Designing a minibinder against an Arabidopsis RNase H type-1 domain-containing protein

The starting design is a 64-residue minibinder that lays three strands against helices and neighbouring loops of its target, an RNase H type-1 domain-containing protein from Arabidopsis. All structures and binding outcomes here are computed rather than measured.

Target sequence: MGWCITVVHNTKWKAPPDTHIKCNYDAGFNVQNLDSTARWIIRNHDGIAQHWGSLQLDNTSTPLEAETKALLAALQQTWIRGYRRVIMEGDCETLTNLVSGSSSHNHLANLLDDIRIWAKKFSNVQFSFVRRGGNKVAHELAKLGCNSTCFYSDSCTLPIWLHQHYCNDFG

Starting binder: QYEIEPDIIKIQNLYYAMAVLFKKDDNGYIYRHHVLVTSFKNKKEAEKALKIMIKIFKEFIKKQ

Modelled complex:
């Protein structure tokens, strides 16, 4: 096992150490039509965004399933950009416990196995829980996905309306 | 010393061609020197793009 698990309960976002990149992720889930999206932002030890993005999730029936798929997608997106020492951070404590192996879930087992297989490819992966107040940037990005029809846009520039949440994370 | 890590990875309905150029410095530290990533709906297009990415990095290494 080439990764360690940290459960950290914070209300405020914290920058990663200079040996790591932190990826905050969230899922958008529309209960009326079941549309789901994954959103993520990768920031370095200075809190500077390196990459952010979104994508549609399909075949999602619950918020927990959407969050689990968002974690897998964000982990894969982090990998393809060459990052090998990462902290994956979200605001769903249930998912953090499932990934750590401190609980189990029969209906999500294949997704959790995929997450663990991908995590083993990295030099170091930490899974972290933060309360919603410390995940606001990822959460606001997830709202965009519920209203989007498709694709992917890889941009380092945050939308202006998101700057307030991004700047608040600096402190 | 340089190493090219190429792959094609399917994320949802897209095939991502990715190539990472890692450099090992004189102290043995390995870091991300450069990254090329693009995506296609068609796997064969991603394979073509990956071959080009590998050639670009091999030419870079040859000139060092």
């Amino acid at each position: 096992m080439g990764w360690c698990i940290t459960v950290v309960h914070n209300t405020k976002w914290k920058a990663p150490p200079d040996t790591h990149i932190k990826c905050n992720y969230d899922a958008g889930f529309n209960v009326q039509n079941l549309d789901s999206t994954a959103r993520w932002i990768i920031r370095n030890h200075d809190g500077i965004a390196q990459h952010w993005g979104s994508l549609q999730l399909d075949n999602t029936s619950t918020p927990l399933e959407a969050e689990t798929k968002a974690l897998l997608a964000a982990l894969q997106q982090t990998w393809i950009r060459g990052y090998r020492r990462v902290i994956m951070e979200g605001d769903c404590e249930t998912l953090t416990n499932l990934v750590s192996g401190s609980s189990s879930h029969n209906h999500l087992a294949n997704l959790l196995d995929d997450i663990r297989i991908w995590a083993k490819k990295f030099s170091n992966v930490q899974f972290s829980f933060v309360r919603r107040g410390g995940n606001k940037v990822a959460h606001e990005l997830a709202k965009l996905g519920c209203n989007s029809t498709c694709f992917y846009s890889d941009s380092c520039t945050l939308p202006i309306w998101l700057h307030q949440h991004y700047c608040n994370d600096f402190g | 010393q340089y190493e090219i890590e190429p792959d094609i990875i399917k994320i949802q309905n897209l095939y991502y061609a990715m190539a990472v150029l890692f450099k090992k410095d004189d102290n043995g530290y390995i870091y991300r020197h450069h990254v090329l990533v693009t995506s296609f709906k068609n796997k064969k297009e991603a394979e073509k793009a990956l071959k080009i990415m590998i050639k670009i990095f091999k030419e870079f290494i040859k000139k060092q």

The interface centres on the target's helical residue I80, surrounded by the binder's I9, Y16, M18 and V37. On one side, the binder's Q12 rests against target L55 and L57. On the other, the binder's E5, V20, F22 and R32 meet the target loop running from G82 to R84. Each candidate is one mutation of the baseline, the best design so far.

1. Problem: Binder Y16, on the second strand, hydrogen-bonds to target Q77 and leans on I80. Is Y16->R likely to make the binder stickier? Solution: No, likely far less sticky, and the baseline stays. The candidate cannot be placed reliably on the target. A charged side chain probably suits the nonpolar surface of I80 poorly.

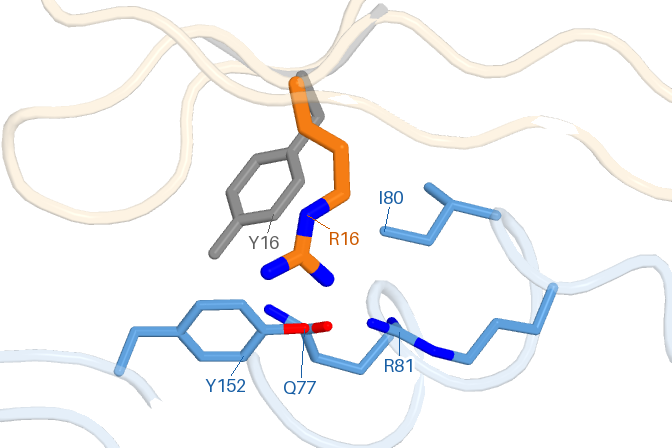
Y16->R, laid onto the earlier design's pose, near target Q77, I80, R81 and Y152, with the old side chain gray, the new one orange and target residues blue. Here and below, any dashes link polar atoms that lie close in one sampled model; the description keeps to bonds found in a majority of the models.

2. Problem: Binder I11, on the first strand, lies against target Q76 and Q77. What happens to affinity when I11->M is introduced? Solution: Predicted affinity falls, so isoleucine stays. Methionine touches target Q76 and I80, the binder shifts, and its I9 loses contact with I80. The longer side chain may disturb the fit of its neighbour.

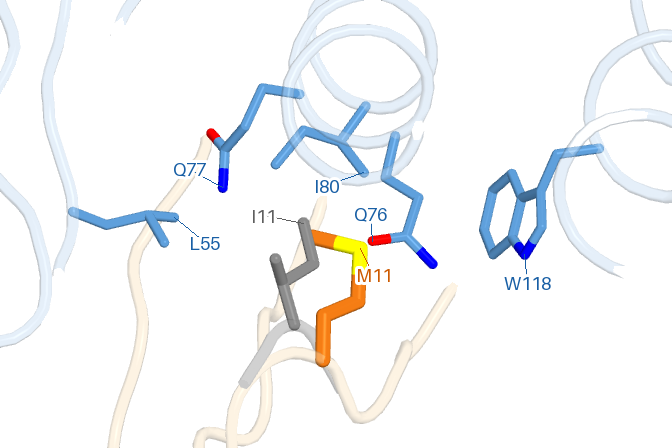
I11->M among target L55, Q76, Q77, I80 and W118.

3. Problem: Binder V37, on the third strand, touches target I80. Up, down or flat: how does V37->R affect binding? Solution: Sharply down in the prediction, so valine stays. No dependable bound arrangement emerges. Arginine probably brings too much bulk and charge to a nonpolar contact beside the target's positive R81.

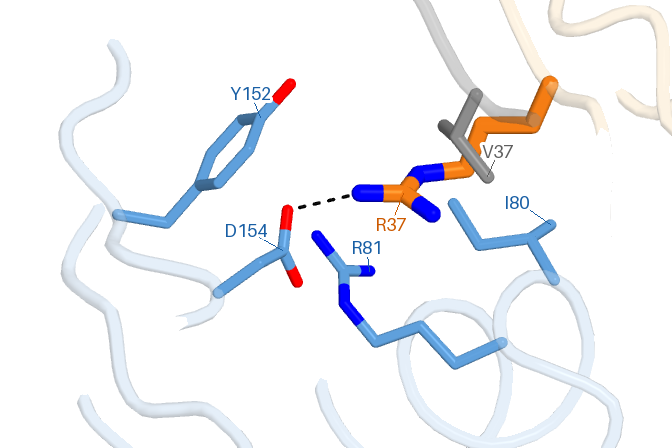
V37->R near target I80, R81, Y152 and D154.

4. Problem: Binder E5, on the first strand, forms a salt bridge with target R84. Does E5->T hurt or help binding? Solution: It is predicted to hurt and is dropped. Threonine makes no lasting target contact, and the binder moves. Short and neutral, it cannot replace the charge pair, which likely explains the loss.

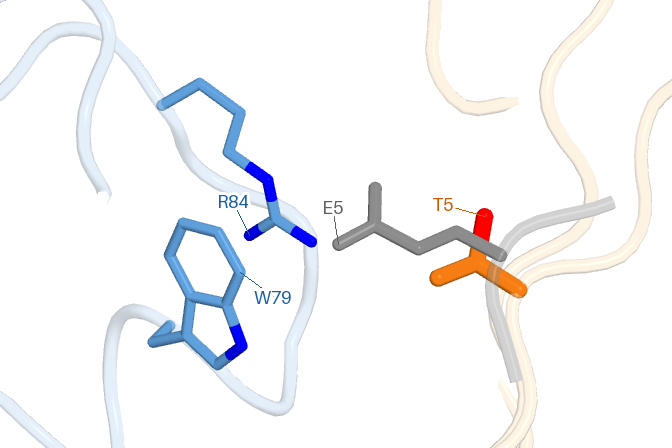
E5->T beside target W79 and R84.

5. Problem: Binder I11 contacts Q76 and Q77 on the target helix. Is I11->Y a gain-of-affinity mutation? Solution: No, it greatly reduces predicted affinity and is discarded. The binder's placement becomes uncertain. Together with the methionine result, this suggests a site that suits a compact, branched side chain better than a longer or larger one.

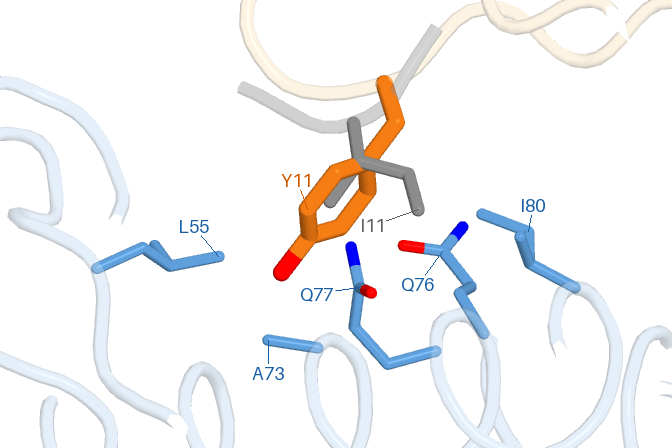
I11->Y among target L55, A73, Q76, Q77 and I80.

6. Problem: Binder E5 pairs its negative charge with target R84. How would you characterise the impact of E5->D on the bound state? Solution: The modelled bound state is destabilised, so glutamate stays. Aspartate keeps the salt bridge, but the binder changes position. Charge alone seems insufficient: a side chain one carbon shorter may reach R84 only at some cost to the overall fit.

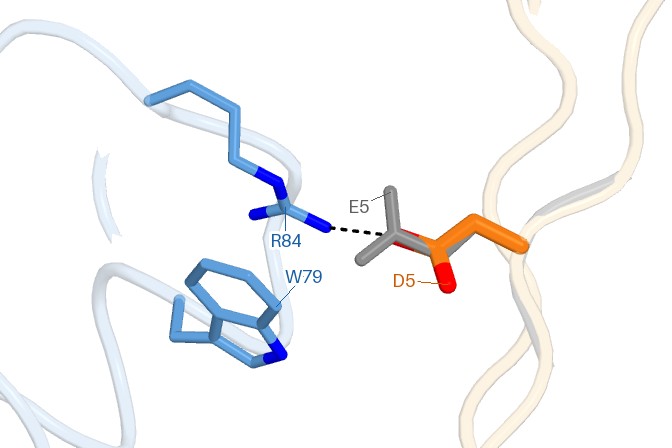
E5->D near target W79 and R84, with the old binder laid onto the new pose.

7. Problem: Binder F22, on the second strand, rests against target R84. Is F22->Y likely to make the binder stickier? Solution: No, likely less sticky, and the baseline stands. The binder shifts, and tyrosine only grazes R84. The added hydroxyl may keep the ring from settling against the arginine as phenylalanine does.

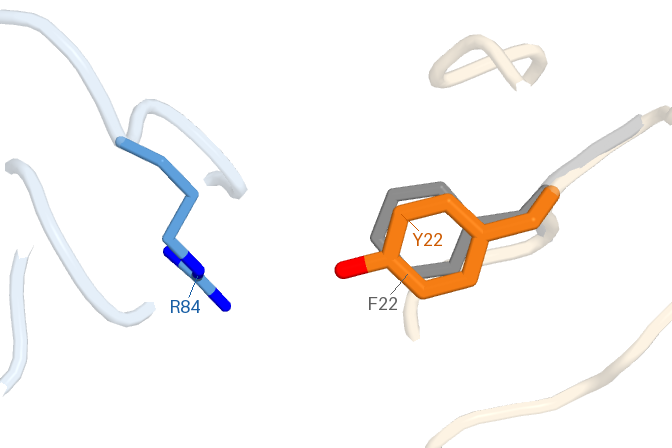
F22->Y beside target R84, with the old binder laid onto the new pose.

8. Problem: Binder Y16 makes a hydrogen bond to target Q77 and contacts I80. What happens to affinity when Y16->F is introduced? Solution: Predicted affinity rises greatly, and this candidate becomes the baseline. The hydrogen bond is gone, but the binder resettles with F16 against target Q77, I80 and Y152, while its I11 gains contact with target L55. Removing the hydroxyl probably frees the ring to find a closer fit worth more than the lost bond.

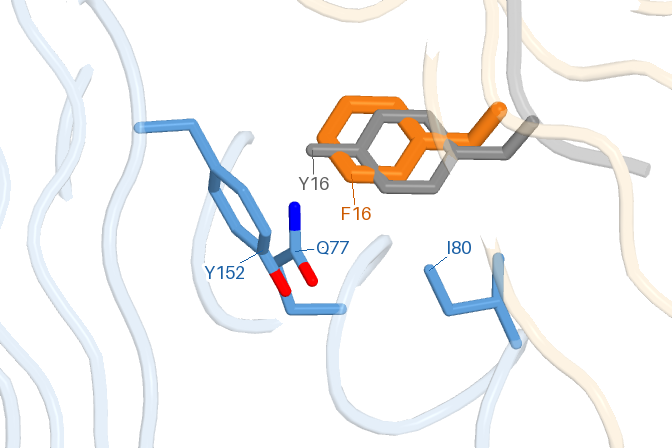
Y16->F among target Q77, I80 and Y152.

9. Problem: In the new baseline, binder loop residue Q12 touches target L55 and L57 and hydrogen-bonds to the backbone of D58. Up, down or flat: how does Q12->E affect binding? Solution: Down, as computed, so glutamine stays. Glutamate keeps those contacts but brings a negative charge close to that of D58. The binder shifts, and its V37 gains a backbone hydrogen bond to target Y152, yet the repulsion probably outweighs this.

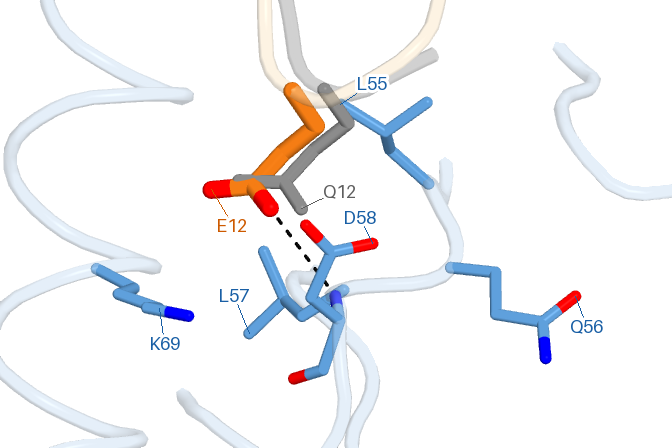
Q12->E near target L55, Q56, L57, D58 and K69.

10. Problem: Binder F22 still lies against target R84. With F16 now in the binder, does F22->Y hurt or help binding? Solution: It is predicted to hurt badly and is dropped. Tyrosine hydrogen-bonds to R84 in place of the former packing. On both baselines, then, the hydroxyl seems to spoil a useful ring contact, and a hydrogen bond does not compensate.

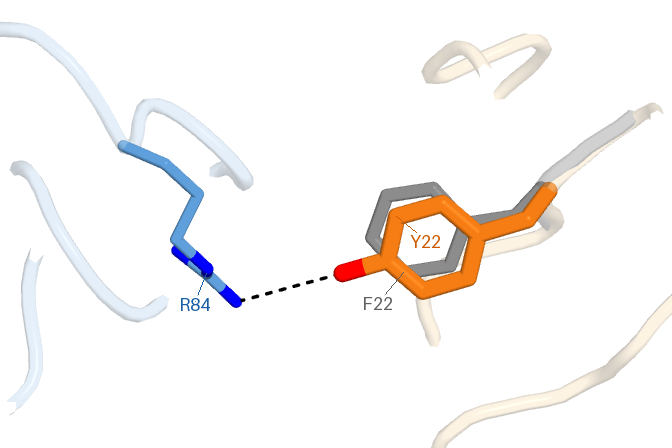
F22->Y next to target R84, with the old binder laid onto the new pose.

11. Problem: Binder T38, on the third strand, has no consistent target contact. Is T38->E a gain-of-affinity mutation? Solution: No, predicted affinity is about unchanged, and threonine is retained. Glutamate just brushes target Y152, probably too lightly to matter.

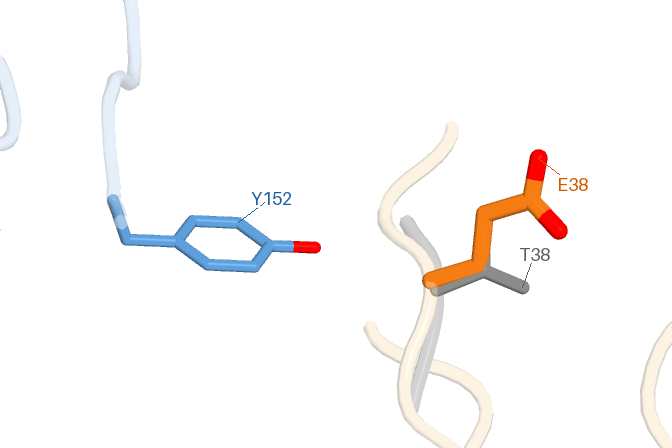
T38->E near target Y152.

12. Problem: Binder F16 nestles against target Q77, I80 and Y152. How would you characterise the impact of F16->Q on the bound state? Solution: The modelled bound state is strongly destabilised, so phenylalanine stays. No trustworthy placement is found. Like arginine here, glutamine is flexible and polar, and it lacks the broad nonpolar face this patch appears to need.

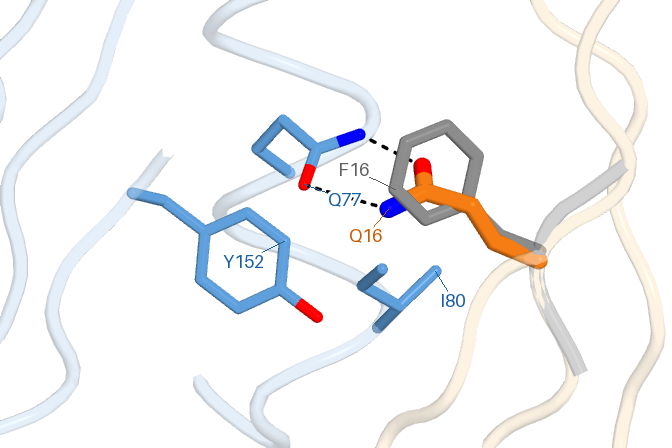
F16->Q among target Q77, I80 and Y152.

13. Problem: Binder V20, on the second strand, sits against target G82. Is V20->I likely to make the binder stickier? Solution: No, likely about unchanged, and valine is kept. Isoleucine makes the same contact. Glycine has no side chain, so there may be room for an extra carbon but little more for it to touch.

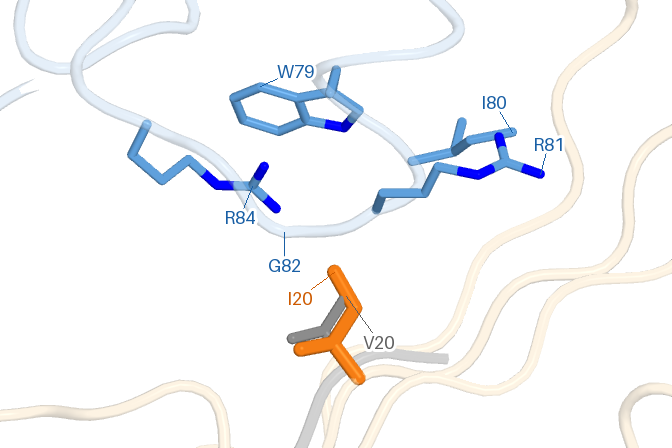
V20->I near target W79, I80, R81, G82 and R84.

14. Problem: Binder E5 retains its salt bridge to target R84. What happens to affinity when E5->W is introduced? Solution: Predicted affinity falls steeply, so glutamate stays. Tryptophan finds no stable partner on the target, although binder L14 gains contact with target C150. As with threonine, losing the charge pair is the likely cost.

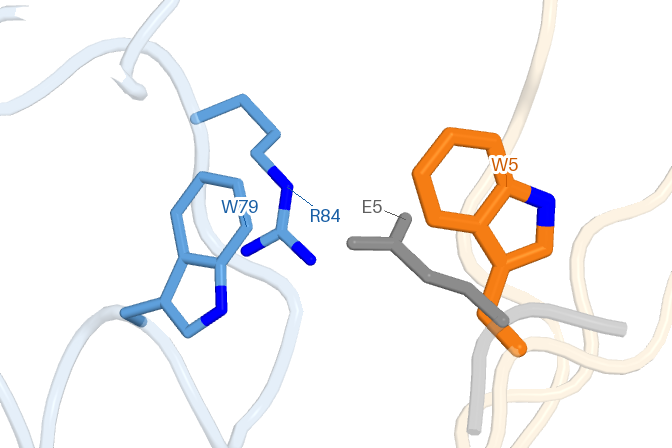
E5->W beside target W79 and R84.

15. Problem: Binder S39, on the third strand, only skims target Y152. Up, down or flat: how does S39->W affect binding? Solution: Down in the prediction, and the baseline stands. Tryptophan makes fuller contact with Y152, so the contacts do not explain the decline.

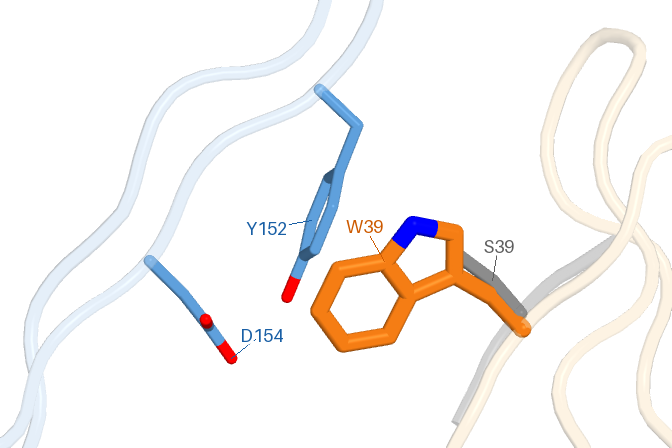
S39->W near target Y152 and D154.

16. Problem: Binder I8, on the first strand, makes no sustained target contact. Does I8->V hurt or help binding? Solution: It is predicted to help, and this candidate becomes the baseline. Valine also makes no sustained contact, so the interface offers no explanation. An indirect effect on the strand carrying binder I9 and I11 is possible.

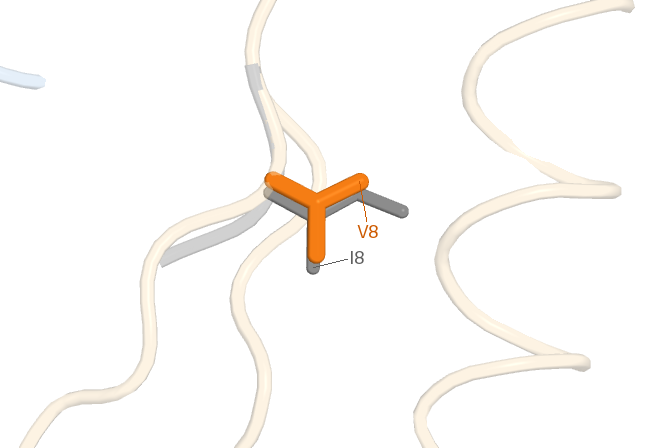
I8->V, with no target residue close enough to be drawn.

17. Problem: Binder S39 still makes only glancing contact with target Y152. Is S39->R a gain-of-affinity mutation? Solution: No, it reduces predicted affinity, so serine stays. Arginine lies against Y152, as tryptophan does, and again the contacts leave the loss unexplained. This position may simply prefer a small side chain.

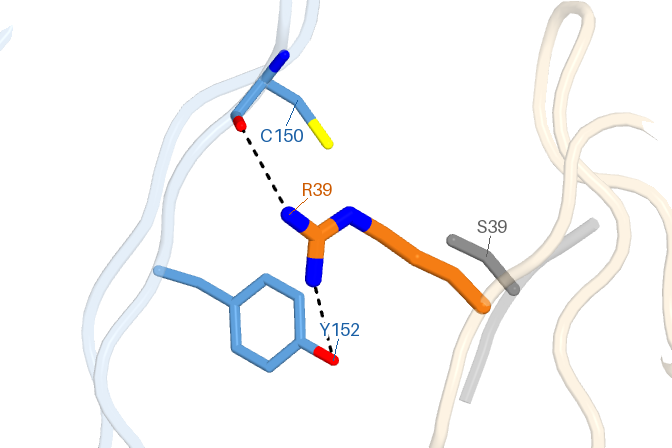
S39->R near target C150 and Y152.

The best design overall is I8->V/Y16->F, which has a confidently modelled interface and is predicted to bind far better than the start.

Final binder: QYEIEPDVIKIQNLYFAMAVLFKKDDNGYIYRHHVLVTSFKNKKEAEKALKIMIKIFKEFIKKQ

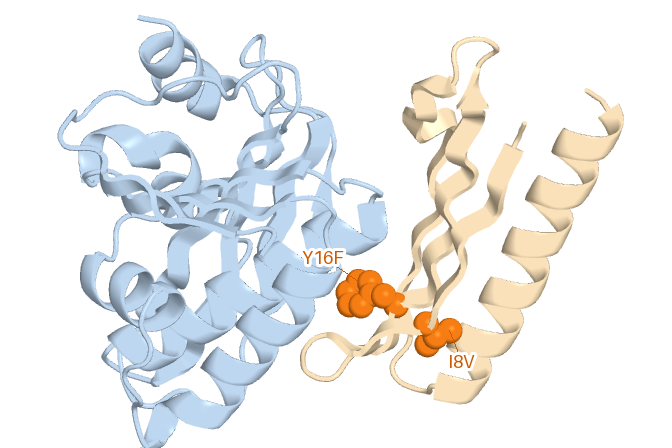
The whole final complex, with the target pale blue, the binder pale orange and the side chains changed by I8->V/Y16->F as orange spheres.

What this target wants, according to the predictions, is a well-fitted nonpolar surface around its I80, supplied by binder I9, F16, M18 and V37. Binder position 16 favors phenylalanine over tyrosine, arginine or glutamine, while positions 11 and 37 favor their compact, branched isoleucine and valine. In the final model, binder L14 also rests on target F151 and Y152, and binder N13 and R32 supply hydrogen bonds, though no mutation tests these three.

Around that core, the predictions favor glutamate at binder position 5, with both the charge and the reach for target R84, and neutral glutamine at position 12, near target D58. Phenylalanine is preferred to tyrosine at binder position 22, although it is not among the final model's contacts. Valine is favored at position 8 for unclear reasons, and positions 20 and 38 tolerate isoleucine and glutamate respectively. The predictions argue against charged or polar replacements around target I80, a negative charge beside target D58, and larger side chains at binder positions 11 and 39.